Substitutions in a nanobody designed against ParM

The target was the chromosome segregation protein ParM from Gammaproteobacteria, with the sequence: MVKTRFSRNQNDALFILALLETKQFNGAVPVAKMRTMISQPRDGELDASNFRKSLHALEDKGCIELLRARDLSLAAKLTRVGRHQAAKVYRERTGKELDVPPVDDEQMTIFDNED

The starting nanobody, numbered sequentially rather than by an antibody scheme, was: QVQLVESGGGLVQPGGSLRLSCAASGINIRYLRVGWYRQAPGKQRELVARSNSGGSTKYADSVKGRFTISRDNDKSTVYLQMNSLKPEDTAVYYCNILVLNYELLTWEDSWGQGTQVTVSS

Predicted structure:
Amino acid sequence: MVKTRFSRNQNDALFILALLETKQFNGAVPVAKMRTMISQPRDGELDASNFRKSLHALEDKGCIELLRARDLSLAAKLTRVGRHQAAKVYRERTGKELDVPPVDDEQMTIFDNED
Amino acid sequence: QVQLVESGGGLVQPGGSLRLSCAASGINIRYLRVGWYRQAPGKQRELVARSNSGGSTKYADSVKGRFTISRDNDKSTVYLQMNSLKPEDTAVYYCNILVLNYELLTWEDSWGQGTQVTVSS
Repeated sequence: MVKTRFSRNQNDALFILALLETKQFNGAVPVAKMRTMISQPRDGELDASNFRKSLHALEDKGCIELLRARDLSLAAKLTRVGRHQAAKVYRERTGKELDVPPVDDEQMTIFDNED
Repeated sequence: QVQLVESGGGLVQPGGSLRLSCAASGINIRYLRVGWYRQAPGKQRELVARSNSGGSTKYADSVKGRFTISRDNDKSTVYLQMNSLKPEDTAVYYCNILVLNYELLTWEDSWGQGTQVTVSS
């Protein structure tokens, strides 16, 4: 059994992404927004370069997808694999299970029932 | 809902020691900024000690070397060890934890009710 280790920055990123999915934000999340939210309980002690390195390593682990906007800013979204770790972090930090819709609810159309 | 309950306050002579505890129910404090503030009569609430989520600590100049903040993440409890107490340390001491409001996606201060510390001969 191979154990994958995650850094504090990586778990914080996974937590923020999981939290935003519970609010049905299904798009990519700007990295600058993630860093802003993560840094507040650290009194701003989160280096931008180190955070980006942590996210690239998290992408190398297959847990997120990094996307680049036309202005070259980065955004991130969870992969299916990353959602597994994000659910563990969410449970650890909140005491609750990750409350995201089933896969079918992620693509709701006007003509679909939610069941 | 987060509840913070302080204990350990009381009356002590100058030079004495007290250990304050803050039980934080309903929350995992391991990843949070925790701290102690105090308010003396007629004064503004002021920072005493803070431990941020990255492990760095900060102390008011007036308490450095005498007070120590610590936490037990498994017990969700924050501590303030107060040594060499002086009359000017007399105040109500408040536990503070920076908590994420999941509805507003904002970090908000959560406060206990306070515990009285009185240093008097």

The site combined several target helices with a loop containing P41, R42, D43 and E45. The binder's CDR1 and CDR2 met this loop and the nearby target residues R8, E92 and R93, while CDR3 extended from P41 to L19, K23 and T94. All structures and outcomes below came from a structure prediction model, and none was tested experimentally. Each mutant was made from and compared with the current lead, initially the starting design.

Once N52→D and W107→Y were introduced, the predicted interaction weakened sharply. In CDR2, N52 had hydrogen-bonded to the target's D43, E45 and R42 backbone, so an aspartate there may have been repelled. In CDR3, W107 had packed against the target's Q40 and P41 and hydrogen-bonded to the M37 backbone. The mutant could not be placed reliably, leaving its contacts unknown.

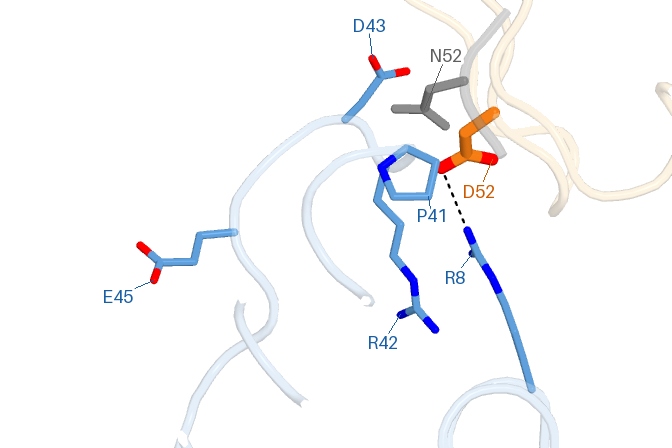
N52→D near target R42, D43 and E45, with the old side chain in gray, the new one in orange and target residues in blue. The close-ups each come from a single predicted structure, whose polar contacts are dashed; the description keeps to bonds found in a majority of the models.

When R50→K and S53→L were introduced in CDR2, the model gave much looser binding and no dependable structure. R50 had formed a salt bridge with the target's D43, which lysine might not reproduce despite its charge. S53 had lain against the target's P41, with backbone hydrogen bonds to P41 and R8, probably leaving little room for leucine.

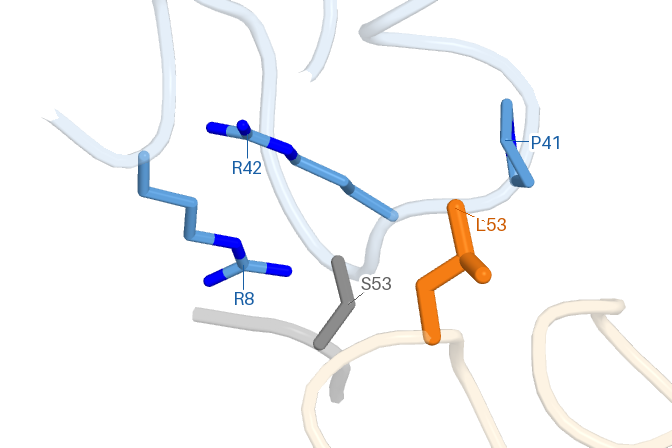
S53→L near target R8, P41 and R42.

After the binder underwent G54→P and L98→I, its complex was predicted to form far less readily, in an uncertain orientation. G54 had only grazed the target's R42, but proline could have distorted CDR2. In CDR3, L98 had packed against the target's P41, a fit that a β-branched isomer may have upset.

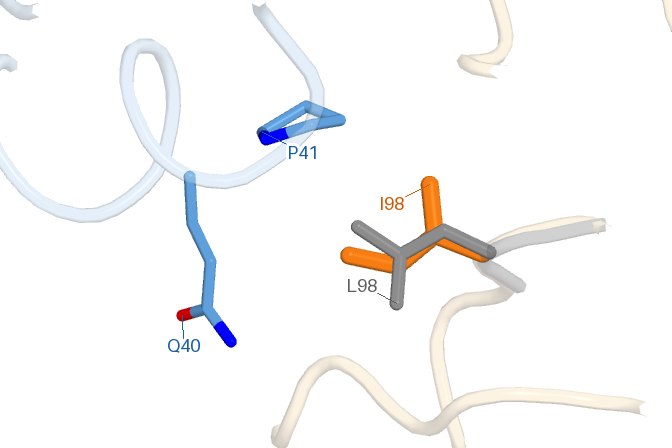
L98→I near target Q40 and P41.

Engineered into the current lead, S53→K and W107→M greatly loosened predicted binding, and no reliable complex emerged. Lysine placed a long cation in a close-fitting position near the target's R8 and R42. Methionine lacked the broad ring and NH donor that W107 had presented to the target's Q40, P41 and M37.

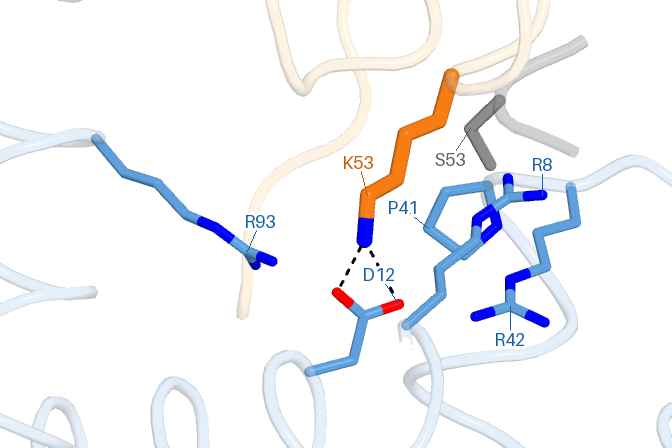
S53→K near target R8, P41 and R42.

Once Y102→E and E103→D were introduced in CDR3, the predicted interaction strengthened. Y102 had packed against the target's L19 and T94. E102 gave up T94, kept L19 and a backbone hydrogen bond to K23, and gained a hydrogen bond to Y90 and a salt bridge with K96. D103 preserved the salt bridge to the target's K23. Two acids appeared to suit this lysine-bearing patch, although neither was tested alone. The mutant became the current lead.

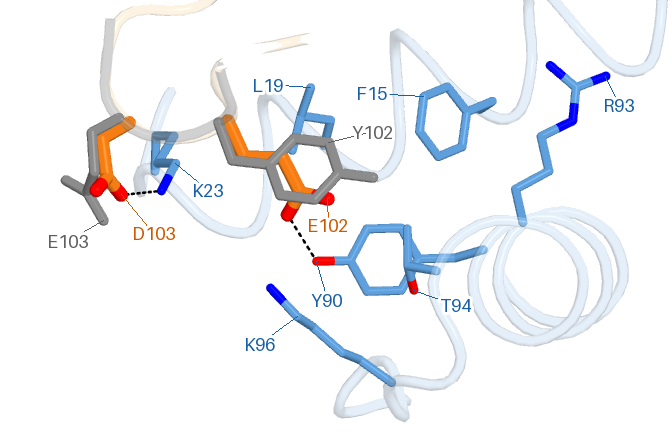
Y102→E and E103→D near target L19, K23, Y90, T94 and K96.

With L98→Y and L105→F, the model gave much looser binding and could not settle on an arrangement. These CDR3 leucines had packed against the target's P41 and L19, respectively. Rigid aromatic rings may have been too bulky for one or both spaces.

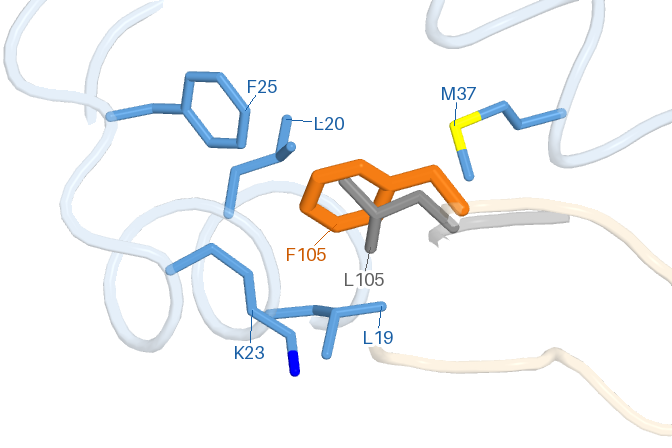
L105→F near target L19, L20 and M37.

After N52→K and W107→H, the complex was predicted to form far less readily, with no trustworthy geometry. Lysine complemented the charge of the target's D43 and E45, but probably could not copy the short-range hydrogen bonds of N52. Histidine retained a ring NH while offering the target's Q40 and P41 less surface than tryptophan.

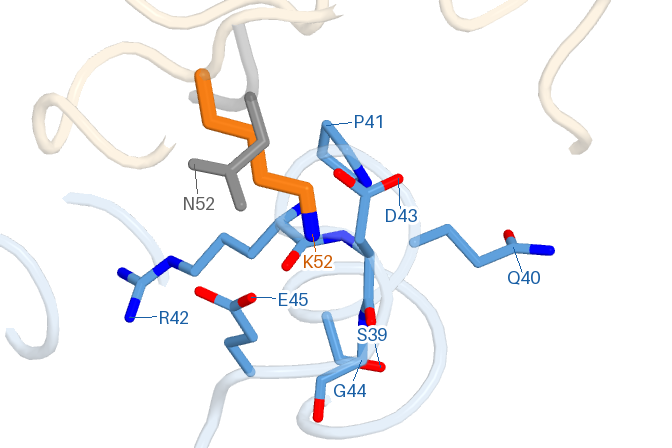
N52→K, overlaid on the earlier design's pose, near target R42, D43 and E45.

Engineered into the current lead, R33→Y and W107→L markedly loosened predicted binding and left the binder's position unresolved. In CDR1, R33 had both packed against the target's P41 and formed a salt bridge with D43. Tyrosine could not supply that charge, nor could leucine replace the hydrogen bond from W107 to the target's M37.

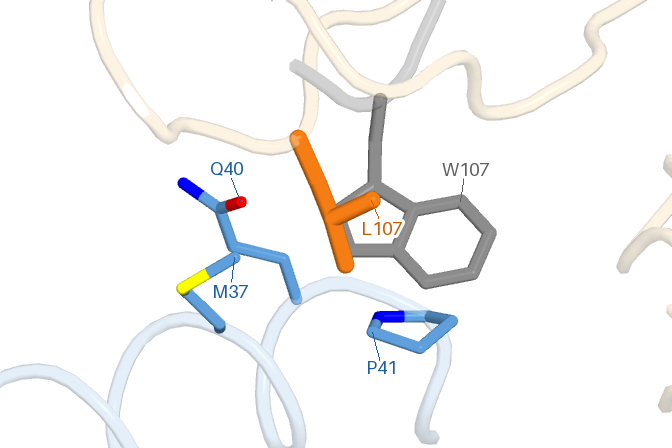
W107→L near target M37, Q40 and P41.

Once R30→S and Y31→N were introduced in CDR1, the predicted interaction weakened. Position 30 only brushed the target's R8 with either side chain. Y31 had packed against the target's R8, E92 and R93 and hydrogen-bonded to E92, whereas N31 kept only the R93 contact. Loss of the ring was the likelier cause, though it was not isolated.

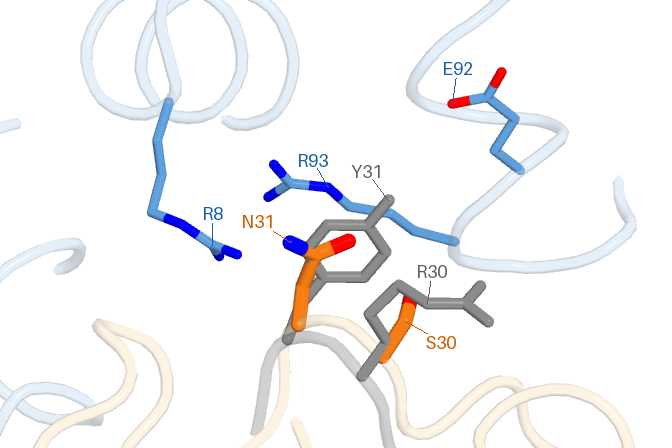
R30→S and Y31→N near target R8, E92 and R93.

When R50→N and L100→Y were introduced, the model gave much looser binding. At position 50, the salt bridge to the target's D43 became a hydrogen bond. In CDR3, L100 had packed against the target's F15 and L19; Y100 exchanged F15 for M37, and the binder's L105 lost its contact with L19. This suggested both poorer charge pairing and disturbed hydrophobic packing.

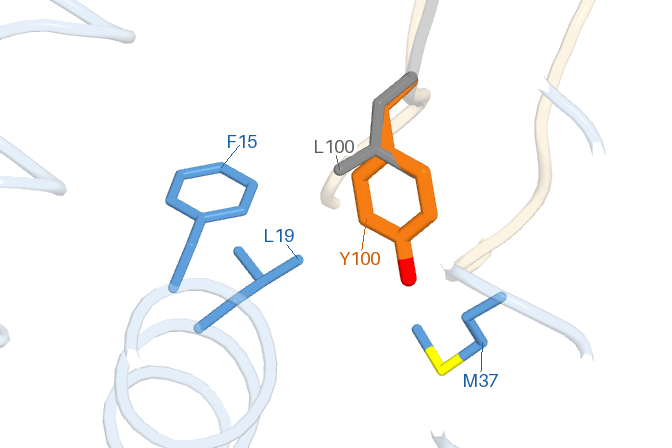
L100→Y near target F15, L19 and M37.

After the binder underwent R50→Y and S56→N in CDR2, its complex was predicted to form far less readily. Y50 packed against and hydrogen-bonded to the target's D43, without the salt bridge. N56 lost the hydrogen bond that serine had made to the target's E45 and only skimmed R8. The binder's N52 also lost its hydrogen bonds to D43 and E45, and S53 lost one to the P41 backbone. A new contact between L105 and the target's M37 evidently did not compensate.

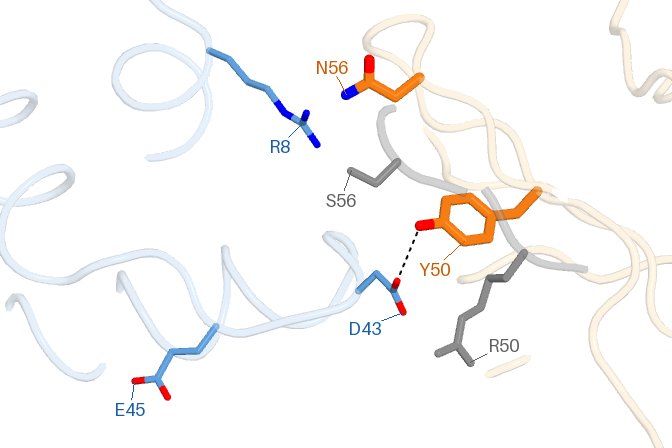
R50→Y and S56→N near target R8, D43 and E45.

Engineered into the current lead, N52→Y and L100→R greatly loosened predicted binding, and the modelled complex was unreliable. Tyrosine may have crowded the target's R42 and D43, where asparagine had fitted closely. Arginine brought a charge to the position facing the target's nonpolar F15 and L19.

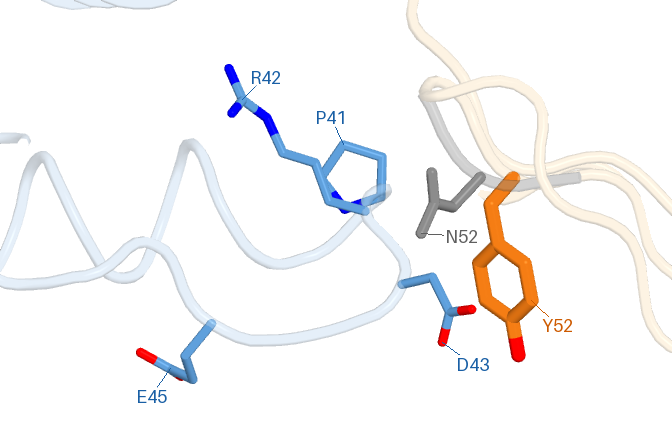
N52→Y near target R42, D43 and E45.

Once R50→K and W107→N were introduced, the predicted interaction weakened sharply, with no credible placement of the binder. Lysine lacked the forked guanidinium group that R50 had offered the target's D43, and asparagine was probably too small to cover Q40 and P41. Both positions had featured in earlier predicted losses, but always alongside another substitution.

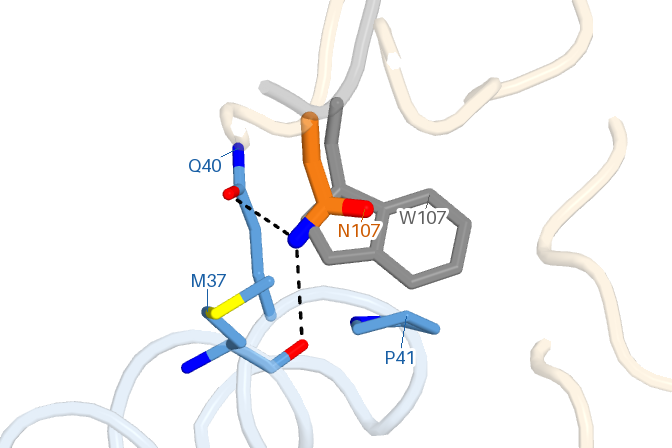
W107→N near target M37, Q40 and P41.

With S53→A and S56→K, the model gave tighter binding. A53 lost the serine hydroxyl's hydrogen bond to the target's P41 but kept the packing and both backbone hydrogen bonds, suggesting that small size mattered more than polarity. K56 replaced a hydrogen bond to the target's E45 with a salt bridge and packing, while N52 released E45. The added charge pair plausibly contributed, and the mutant became the current lead.

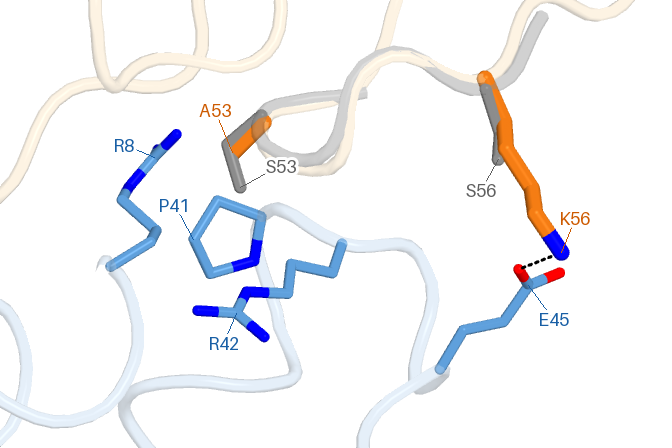
S53→A and S56→K near target R8, P41 and E45.

After R33→G and A53→T, the complex was predicted to form far less readily and could not be modelled with confidence. Glycine removed the side chain that had engaged the target's P41 and D43. Branched threonine may also have crowded the backbone contacts that A53 had made with the target's R8 and P41.

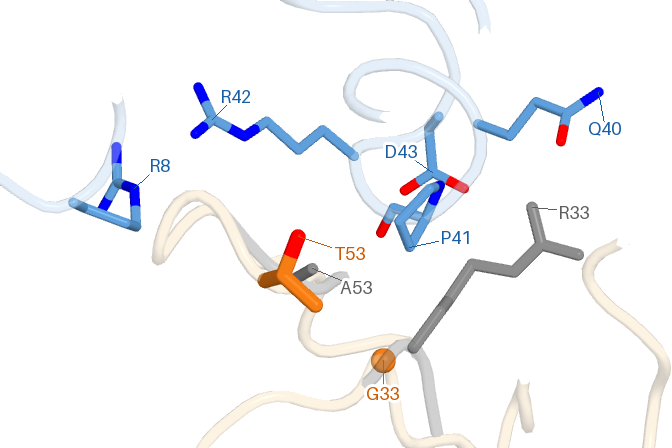
R33→G and A53→T near target R8, P41 and D43.

Engineered into the current lead, G54→L and K58→N in CDR2 tightened predicted binding. Where glycine had scarcely reached the target's R42, L54 packed against both R8 and R42, presumably using the nonpolar stretches of their side chains. Position 58 made no persistent target contact before or after, so the contacts did not explain any part it played. Both substitutions were kept.

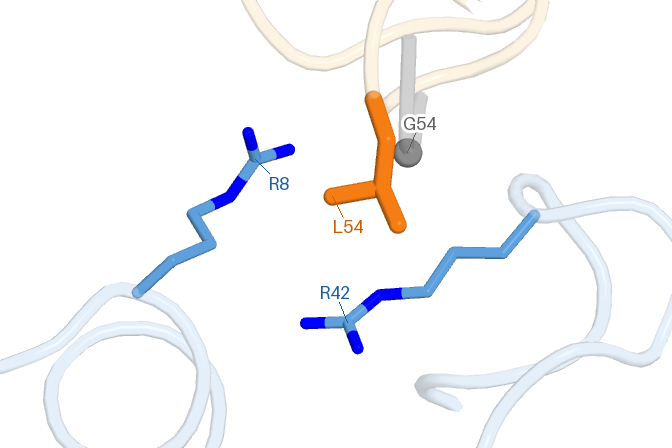
G54→L near target R8 and R42.

This mutant was the best design overall, carrying S53→A, G54→L, S56→K, K58→N, Y102→E and E103→D. Its interface was modelled with confidence, and its predicted binding was far better than that of the starting design. In this model the binder's R30 also formed a salt bridge with the target's D115, and L105 reached the target's L20, while E102 no longer hydrogen-bonded to Y90.

The final sequence was: QVQLVESGGGLVQPGGSLRLSCAASGINIRYLRVGWYRQAPGKQRELVARSNALGKTNYADSVKGRFTISRDNDKSTVYLQMNSLKPEDTAVYYCNILVLNEDLLTWEDSWGQGTQVTVSS

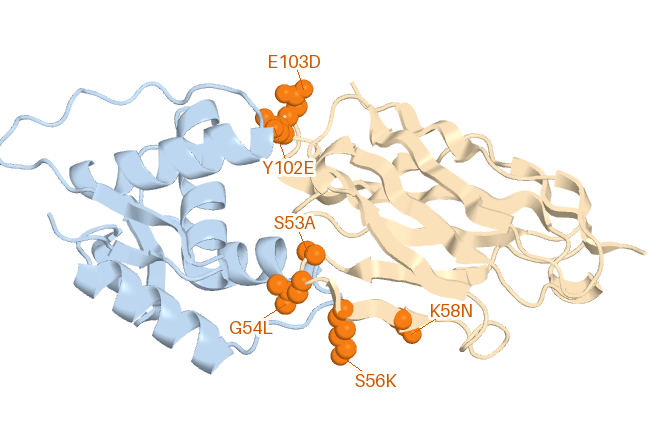
The final complex, with the target in pale blue, the binder in pale orange and side chains that differ from the start as orange spheres.

Because every mutant carried two substitutions, preferences at single positions remained inferences. Overall, the predictions favored a binder that enclosed the target's P41 with R33, L98, W107 and a small residue at 53. They favored matching charges locally: arginines at 33 and 50 for the target's D43, lysine at 56 for E45, and acids at 102 and 103 for K96 and K23. Compact, neutral N52 suited the target loop, and Y31 suited the target's R8, E92 and R93. Leucines suited position 54, against the target's R8 and R42, and positions 100 and 105, against L19 and its neighbors. The predictions argued against replacing R33, R50, N52 or W107, even conservatively, and against shrinking Y31, enlarging position 53 beyond serine, placing proline at 54, or exchanging the leucines at 98, 100 and 105 for aromatic, β-branched or charged residues.